The target is a thioredoxin-dependent peroxiredoxin.

Target sequence: MIDAGTPAPEFTLPDQDGNEVSLADLRGSTAILVFYPLDFSPVCTDQLSIYQEVLTDFHDRGAQLYGVSVDSAFAHKAFQEKLGLEFPLLADFEPKGAVAKAYEMYIDERGHNHRGFVVIDPDGAVKHWHREASPLDIPGANLIFDALA

Starting nanobody, numbered sequentially along the chain: QVQLQESGGGLVQAGGSLRLSCATSTHLSDLKRMAWFRQAPGKEREFVAVLFLSRGVADYANSVKNRFTISRDNAKNTVYLQMNSLKPEDTAVYYCAALGSDGLFYVRGSDYNWGQGTQVTVSS

A model of the two together, with the target as the first chain:
């Protein structure tokens, strides 16, 4: 159960360049993990573009943004370059979706993630957990800003 | 300083539609964001929609998703809010806002340029 105040599930995932990123590396800053279905899909393209438009606002609030999907680091690199993203995309590729499953963000019957986000405080505890019911609905940047308050 | 003028408000039956307009005193290409906010009597001003002008993507409050659409006409330096399937809880004064790159996203940005507002009243 992912509830506010509980320890965030541990993870270690490669970013788009193959550098490992772990929950321990996030300590000392607020982290936003954004879970999304698949690189290059139109809705994911719009979603991540919105977050890039406000990335500086997240940073000004002391928060770091990380995207998470089942795509490989190679796919993430290409997707990041296509959209001009300046935040890491983490490859939850092998074991497939293992981190998304731990965060209750994986759709077993579809083989990819829900759309949602988790705010993790500097001590590694969950501050906020949000998951959209429909794959067509993007968690708005306003919703993430409210969760950081 | 950018001047903003809203229009298109009025009285409408529940289930009806209205389109609000926000004319700006400058080219939309000189702005980064155009947003709509609203304030009902006795409530704080709340976010409705934003258009990120550089990428052309839009974002919405959950309460208006799939009912409201923000759009632009660069030739007229105007941003629109198409409001469909209106509900009595949509009754409010609607404000247009222009945001610079350095402002707070929502209500805390003292440097935001705000219009004077246009009243929308949805009767049951």
């Amino acid at each position: 159960m992912i509830d506010a105040g509980t320890p965030a599930p541990e993870f270690t995932l490669p970013d788009q360049d193959g550098n490992e990123v772990s929950l321990a590396d996030l300590r000392g800053s607020t982290a936003i993990l954004v879970f999304y279905p698949l690189d290059f899909s139109p809705v994911c393209t719009d979603q991540l573009s919105i977050y890039q438009e406000v990335l500086t606002d997240f940073h000004d609030r002391g928060a770091q943004l990380y995207g998470v999907s089942v795509d490989s680091a190679f796919a993430h690199k290409a997707f990041q370059e296509k959209l001009g993203l300046e935040f890491p995309l983490l490859a939850d590729f092998e074991p497939k979706g293992a981190v998304a499953k731990a965060y209750e963000m994986y759709i077993d019957e579809r083989g990819h993630n829900h759309r949602g986000f988790v705010v993790i405080d500097p001590d590694g505890a969950v501050k906020h957990w949000h998951r959209e019911a429909s794959p067509l609905d993007i968690p708005g940047a306003n919703l993430i800003f409210d969760a950081l308050a | 300083q950018v001047q903003l003028q809203e229009s298109g408000g009025g009285l409408v039956q529940a289930g009806g539609s209205l389109r609000l307009s926000c004319a700006t005193s400058t080219h939309l290409s000189d702005l980064k964001r155009m947003a709509w906010f609203r304030q009902a009597p006795g409530k704080e001003r709340e976010f409705v929609a934003v258009l990120f002008l550089s990428r052309g993507v839009a974002d919405y409050a959950n309460s208006v998703k799939n009912r409201f659409t923000i759009s632009r006409d660069n030739a007229k330096n105007t941003v629109y809010l198409q409001m469909n399937s209106l509900k009595p809880e949509d009754t409010a004064v609607y404000y247009c806002a222009a945001l610079g790159s350095d402002g707070l996203f929502y209500v805390r940005g003292s440097d935001y340029n705000w219009g004077q507002g246009t009243q929308v009243t949805v009767s049951s």

All structures and binding outcomes described here are computed predictions, not measurements.

The first round combines R55S in CDR2 with F105L in CDR3. The binder's Arg55 forms a salt bridge with target Glu53 and a hydrogen bond to the backbone of target Leu83, while Phe105 only grazes target Asp57. Against the target, the pair makes for a much worse predicted binder, and the parent sequence stays. No reliable complex emerges. Serine lacks arginine's reach and charge, a plausible cause, though Leu105 may contribute.

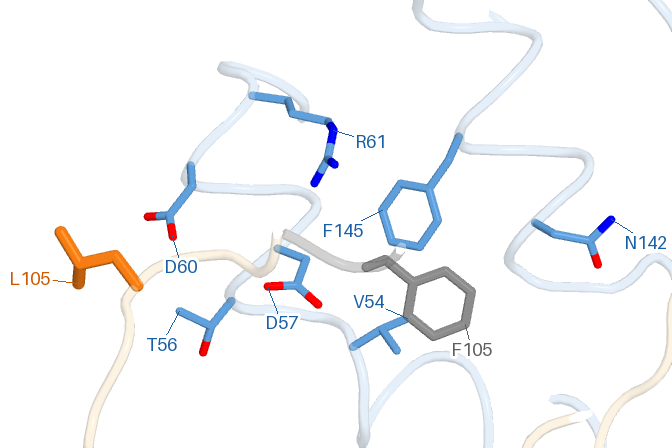
Overlay of F105L near target Asp57, with the old side chain gray, the new one orange and target residues blue. Only one of the repeated predictions is pictured each time, with dashes for its possible hydrogen bonds; only those that persist from model to model count as bonds in the text.

Next comes V107G, at a CDR3 valine with no lasting target contact. Applied to this binder, it yields a tighter predicted binder and becomes the parent sequence. Gly107 just brushes target Arg61, and the binder's Arg55 now also rests against target Gln52. Removing a branched side chain may let the loop settle more comfortably.

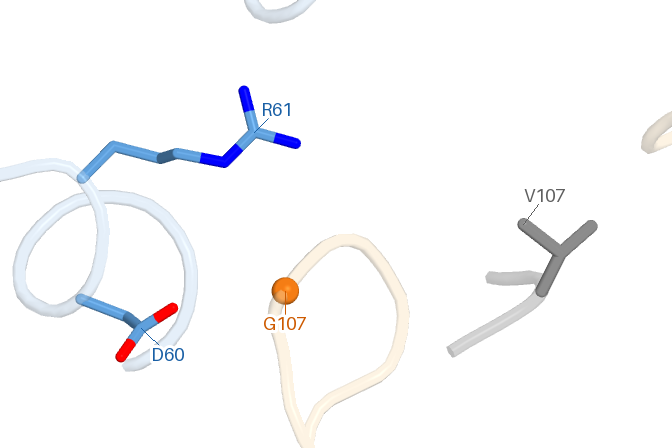
Overlay of V107G with target Asp60 and Arg61.

K32R exchanges one positive residue for another at a CDR1 position that makes no steady contact. The model suggests that it disfavors complex formation, so Lys32 stays. Arg32 only skims target Glu53, and the contacts do not explain the loss.

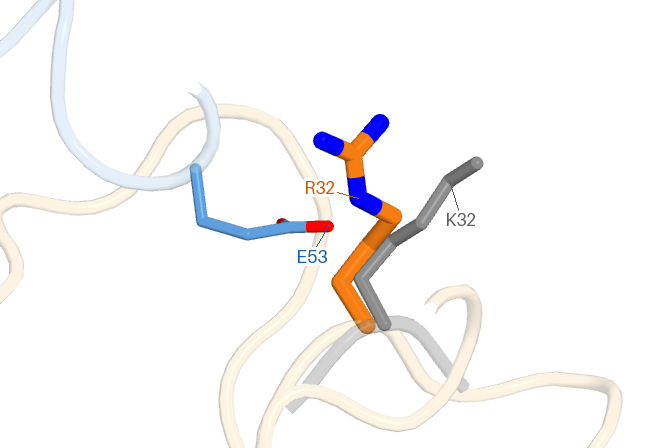
K32R beside target Glu53.

The following round pairs V57F with F105Y. The binder's Val57, in CDR2, sits against target Asp46, Ser49 and Ile50, while Phe105 now has no steady partner. Under these substitutions, predicted affinity moves sharply downward, and both are dropped. The model finds no dependable pose. A phenyl ring may be too bulky for the space valine fills against the helix, but its effect cannot be separated from that of Tyr105.

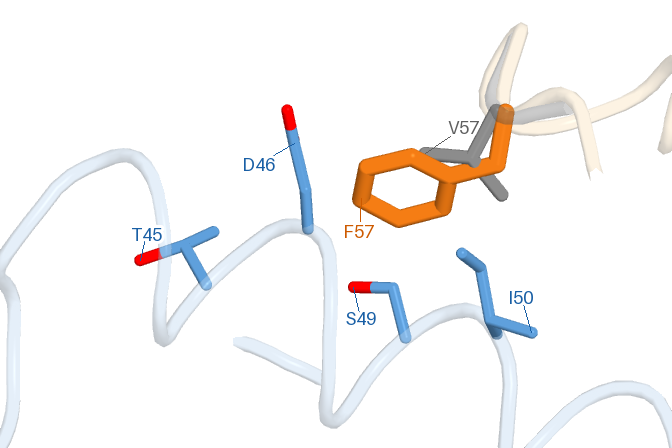
Overlay of V57F with target Asp46, Ser49 and Ile50.

Y106D and G107Y then alter neighboring CDR3 positions. Tyr106 lies against target Val54, Asp57, Ala141, Asn142 and Phe145, and its backbone hydrogen-bonds to target Arg61, which Gly107 grazes. In this variant, the binder's predicted hold is essentially unchanged, and the parent sequence is kept. Asp106 hardly reaches Arg61, but Tyr107 takes over the contacts with Ala141, Asn142 and Phe145, and binder Asn62 meets target Leu143. The patch seems to accept a tyrosine from either position.

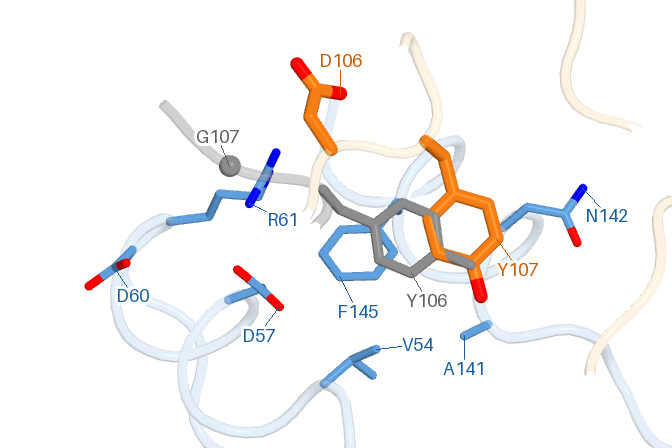
Y106D and G107Y with target Arg61, Ala141, Asn142 and Phe145.

F52Y arrives together with G107P. The binder's Phe52, in CDR2, covers target Glu53 and Val54, and Gly107 lightly touches target Arg61. After these substitutions, the binder is expected to bind far more loosely, and neither is retained. With no trustworthy pose, the cause is open: the added hydroxyl may fit poorly, or proline may forbid a backbone shape that glycine allows.

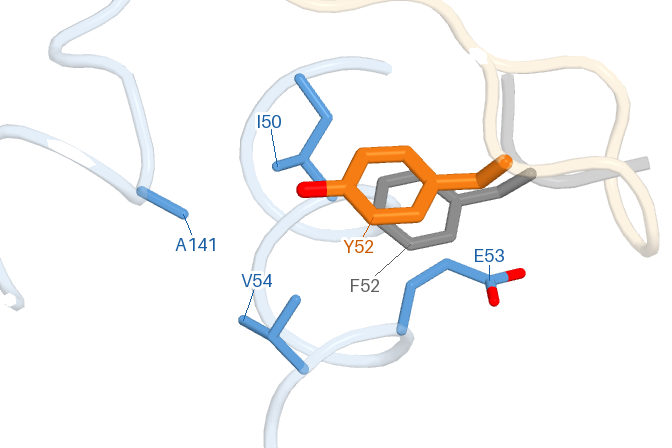
F52Y with target Ile50, Glu53 and Val54.

At the same positions, F52K replaces the ring over target Glu53 and Val54 with a charged chain, and G107V restores the original valine. The result is a much worse predicted binder, with no convincing complex, and the parent sequence stands. Valine already fared worse than glycine here, but it did allow a defined pose in the starting design. That casts suspicion on lysine, a poor cover for the nonpolar Val54.

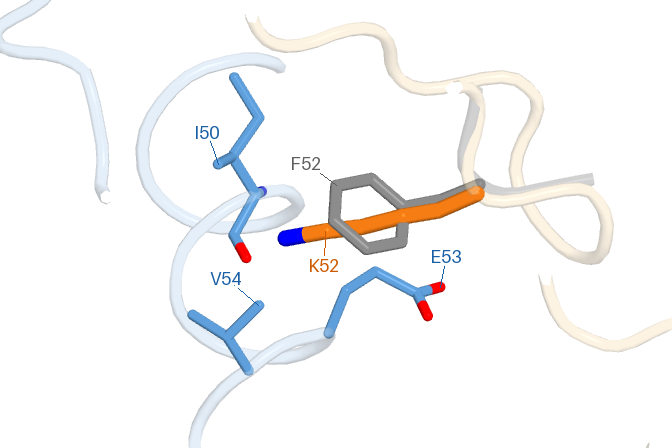
Overlay of F52K with target Ile50, Glu53 and Val54.

F105L returns alongside Y106F. Phe105 has no stable contact, whereas Tyr106 spans the target surface from Val54 to Phe145. Together they yield a far looser predicted binder and are set aside. No pose is reliable. The tyrosine hydroxyl may matter, but Leu105 was also present in the first round's loss and could be responsible.

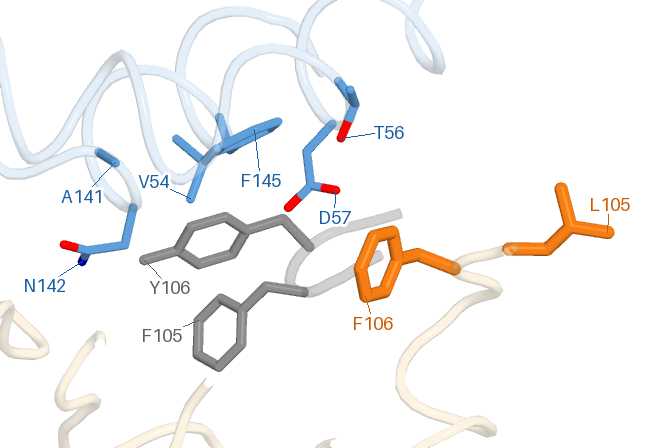
Overlay of F105L and Y106F with target Val54, Asp57, Asn142 and Phe145.

Y106H changes only the tyrosine lying on target Ala141, Asn142 and Phe145. It is predicted to strongly disfavor complex formation, so Tyr106 remains. The model cannot place this variant with confidence. Histidine is smaller and more polar, and unlike the earlier Asp106 it has no neighboring tyrosine to cover the patch in its place.

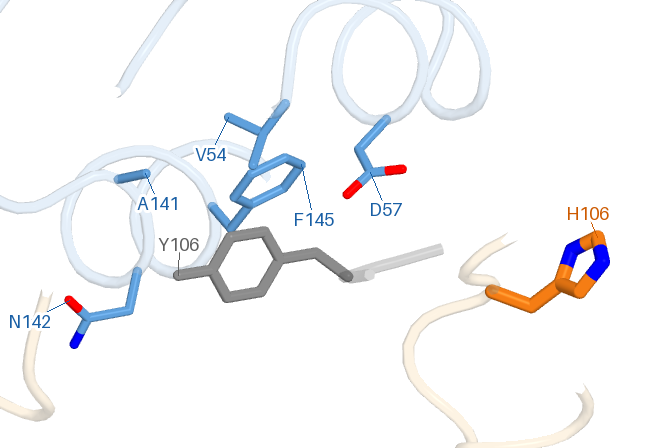
Overlay of Y106H with target Val54, Ala141, Asn142 and Phe145.

Another round joins D59S with G107R. The binder's Asp59, in CDR2, touches target Ile50 and Gly140 and hydrogen-bonds to the backbone of Ala141, while Gly107 sits near target Arg61. Under this pair, computed affinity falls steeply, and both are discarded. No clear pose forms. Serine may be too short for the backbone bond, and Arg107 could be repelled by Arg61.

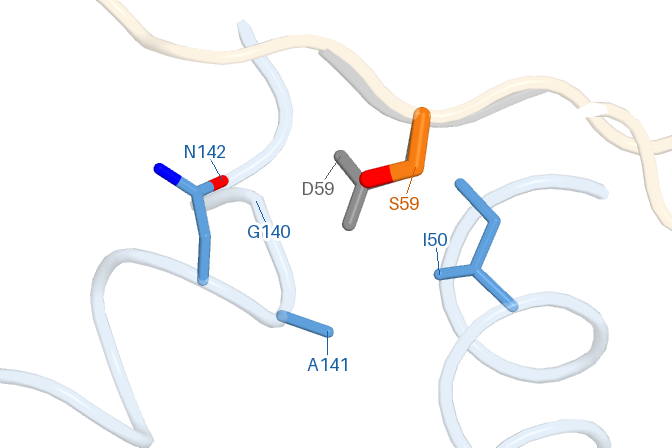
Overlay of D59S with target Ile50, Gly140 and Ala141.

F52L tests the binder's ring over target Glu53 and Val54 on its own. In this variant, the predicted hold is much weaker, without a dependable pose, and Phe52 stays. Leucine is also hydrophobic, so the site probably needs the broad, flat shape of phenylalanine as well. This would fit the lysine result too.

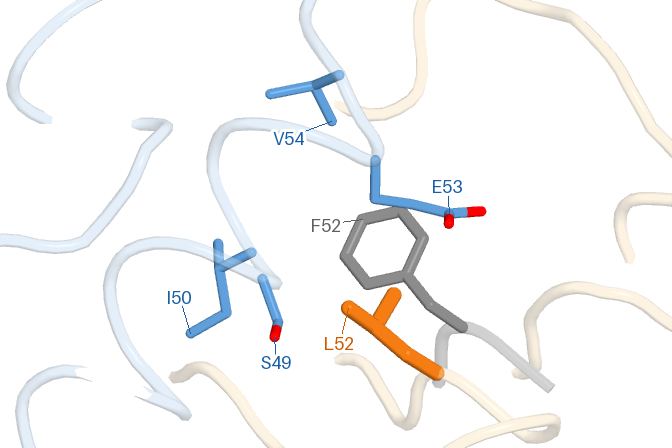
F52L with target Ile50, Glu53 and Val54.

G103S and F105P alter CDR3 residues that both lack steady target contacts. After these substitutions, the binder is expected to bind far more tightly, and it becomes the parent sequence. Neither new residue engages the target consistently, but binder Arg108 now leans on target Phe145 and forms a salt bridge with Asp146. Serine and proline both allow fewer backbone shapes than the residues they replace, so they may hold the loop in a useful conformation. Their separate contributions are unknown.

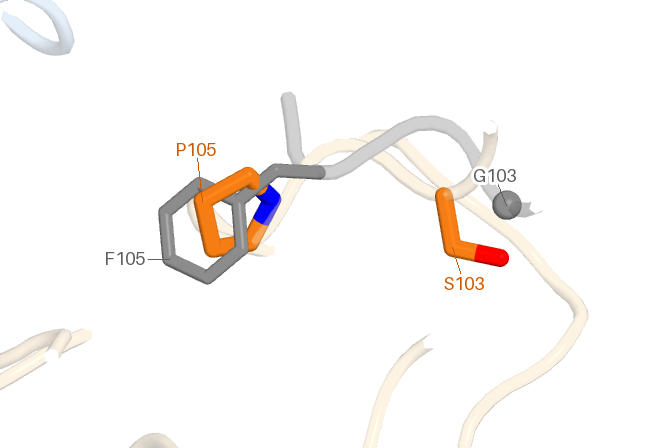
Overlay of G103S and F105P, with no target residue close enough to draw.

R55Q and R108M each remove a positive charge from the binder. Arg55 pairs with target Glu53 and bonds to the Leu83 backbone, and Arg108 pairs with target Asp146. Against the target, they make for a much worse predicted binder and are not kept. Neither replacement holds a contact, and the pose shifts, parting binder Val57 from target Ser49 and binder Leu104 from target Phe145. The salt bridges probably helped fix the binder's orientation.

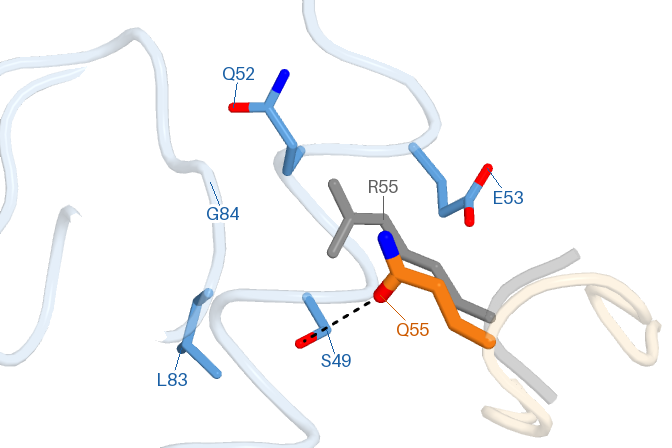
R55Q with target Gln52, Glu53 and Leu83.

R55P is then combined with Y106E, replacing the arginine at target Glu53 and the tyrosine on target Ala141, Asn142 and Phe145. The pair yields a far looser predicted binder, leaving the parent sequence in place. The binder adopts a different pose, with Pro55 disengaged and Glu106 against target Ile50. Losing a charged anchor and an aromatic one together probably leaves too little to hold the previous arrangement.

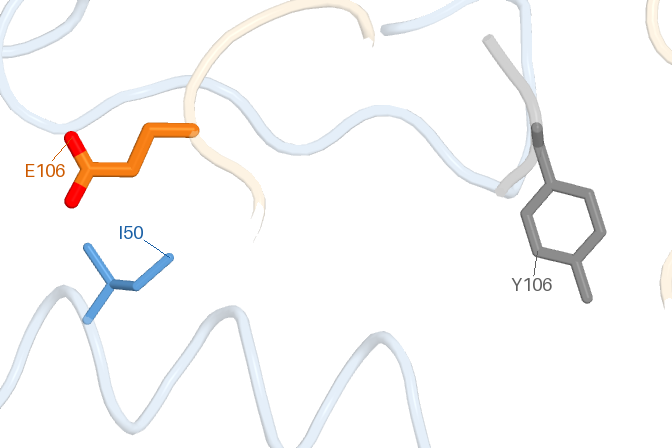
Overlay of Y106E with target Ile50.

The next round makes R33H in CDR1 and L104Y in CDR3. Arg33 currently hydrogen-bonds to the backbone of target Glu53, and Leu104 touches target Val54, Asp57 and Phe145. The pair is predicted to favor complex formation and enters the parent sequence. His33 only grazes Glu53, while Tyr104 lies against Asp57, Arg61 and Phe145. Binder Pro105 now meets target Val54 and binder Arg55 reaches target Ser49, although binder Arg108 leaves Phe145. A ring with a polar tip may suit this mixed charged and aromatic surface, but neither substitution is tested alone.

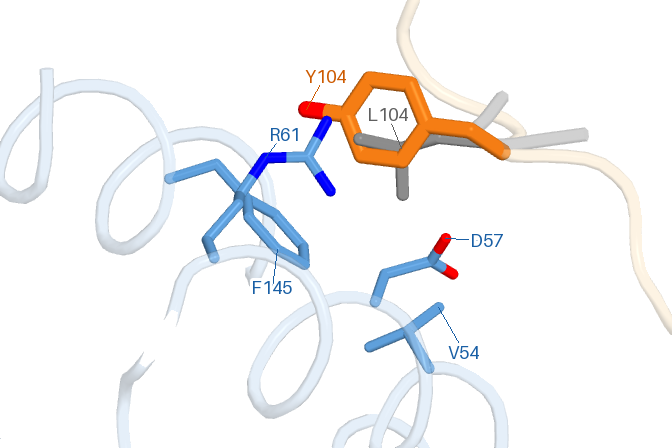
L104Y with target Val54, Asp57, Arg61 and Phe145.

A58V enlarges a CDR2 alanine that has only glancing contact with target Ile50. Under A58V, predicted affinity moves downward, and alanine is retained. Valine touches Ile50 just as lightly, so the contacts offer no explanation.

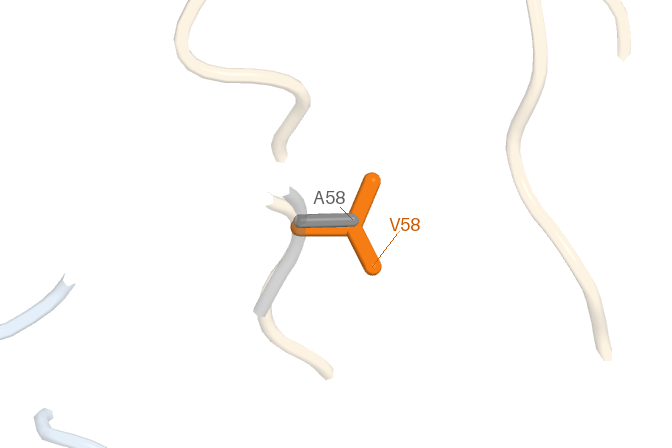
A58V, with no target residue close enough to draw.

Y104W and Y106T change neighboring tyrosines of the binder. Tyr104 rests on target Asp57, Arg61 and Phe145, and Tyr106 on target Val54, Ala141, Asn142 and Phe145. In this variant, the predicted hold is far weaker, and both are dropped. No credible pose results. Threonine probably leaves the Tyr106 patch uncovered, and tryptophan may add crowding.

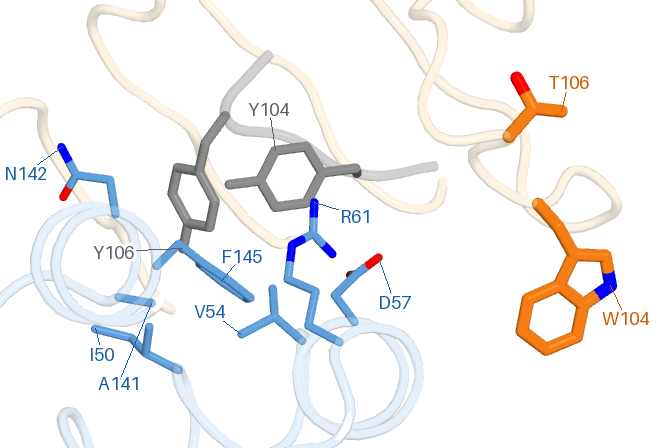
Overlay of Y104W and Y106T with target Asp57, Arg61, Asn142 and Phe145.

The best design carries R33H, G103S, L104Y, F105P and V107G. It is predicted to bind far better than the starting nanobody, with a confidently modelled interface.

Final sequence: QVQLQESGGGLVQAGGSLRLSCATSTHLSDLKHMAWFRQAPGKEREFVAVLFLSRGVADYANSVKNRFTISRDNAKNTVYLQMNSLKPEDTAVYYCAALGSDSYPYGRGSDYNWGQGTQVTVSS

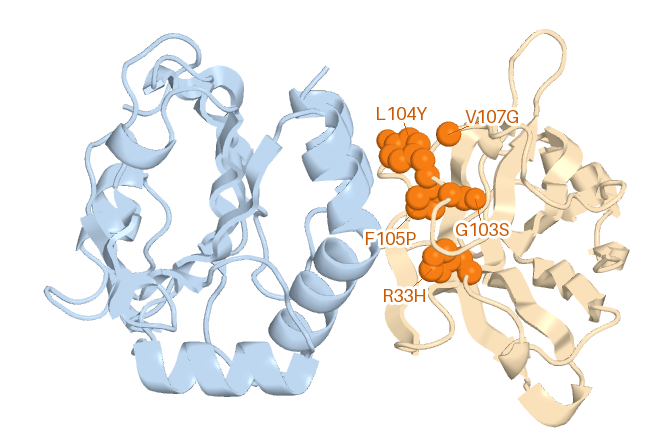
The final complex, with the target pale blue, the binder pale orange and side chains that differ from the start as orange spheres.

Against this target, the predictions favor a binder that covers the helical surface from Asp46 to Arg61 together with the stretch from Ala141 to Phe145. In CDR2, they favor phenylalanine at position 52 over target Glu53 and Val54, and a long, positive arginine at 55 to reach target Glu53 and the Leu83 backbone. Compact Val57 fits against target Ile50, and Asp59 bonds to the target's Ala141 backbone. The framework adds Phe47 on target Asn142, Lys65 at target Glu132 and Ile138, and Asn66 at target Asp137, though none of these was varied.

In CDR3, the predictions favor tyrosines at 104 and 106 around target Phe145, in a loop containing Ser103, Pro105 and Gly107. They argue against leucine at 52, extra bulk at 58, and removing Tyr106 without another ring to cover its patch. Replacing Arg55, Val57 or Asp59 also looks risky, although that evidence comes only from paired substitutions. Loop positions with little direct contact are worth exploring, since the largest predicted gain comes from changing residues that make no steady contact with the target.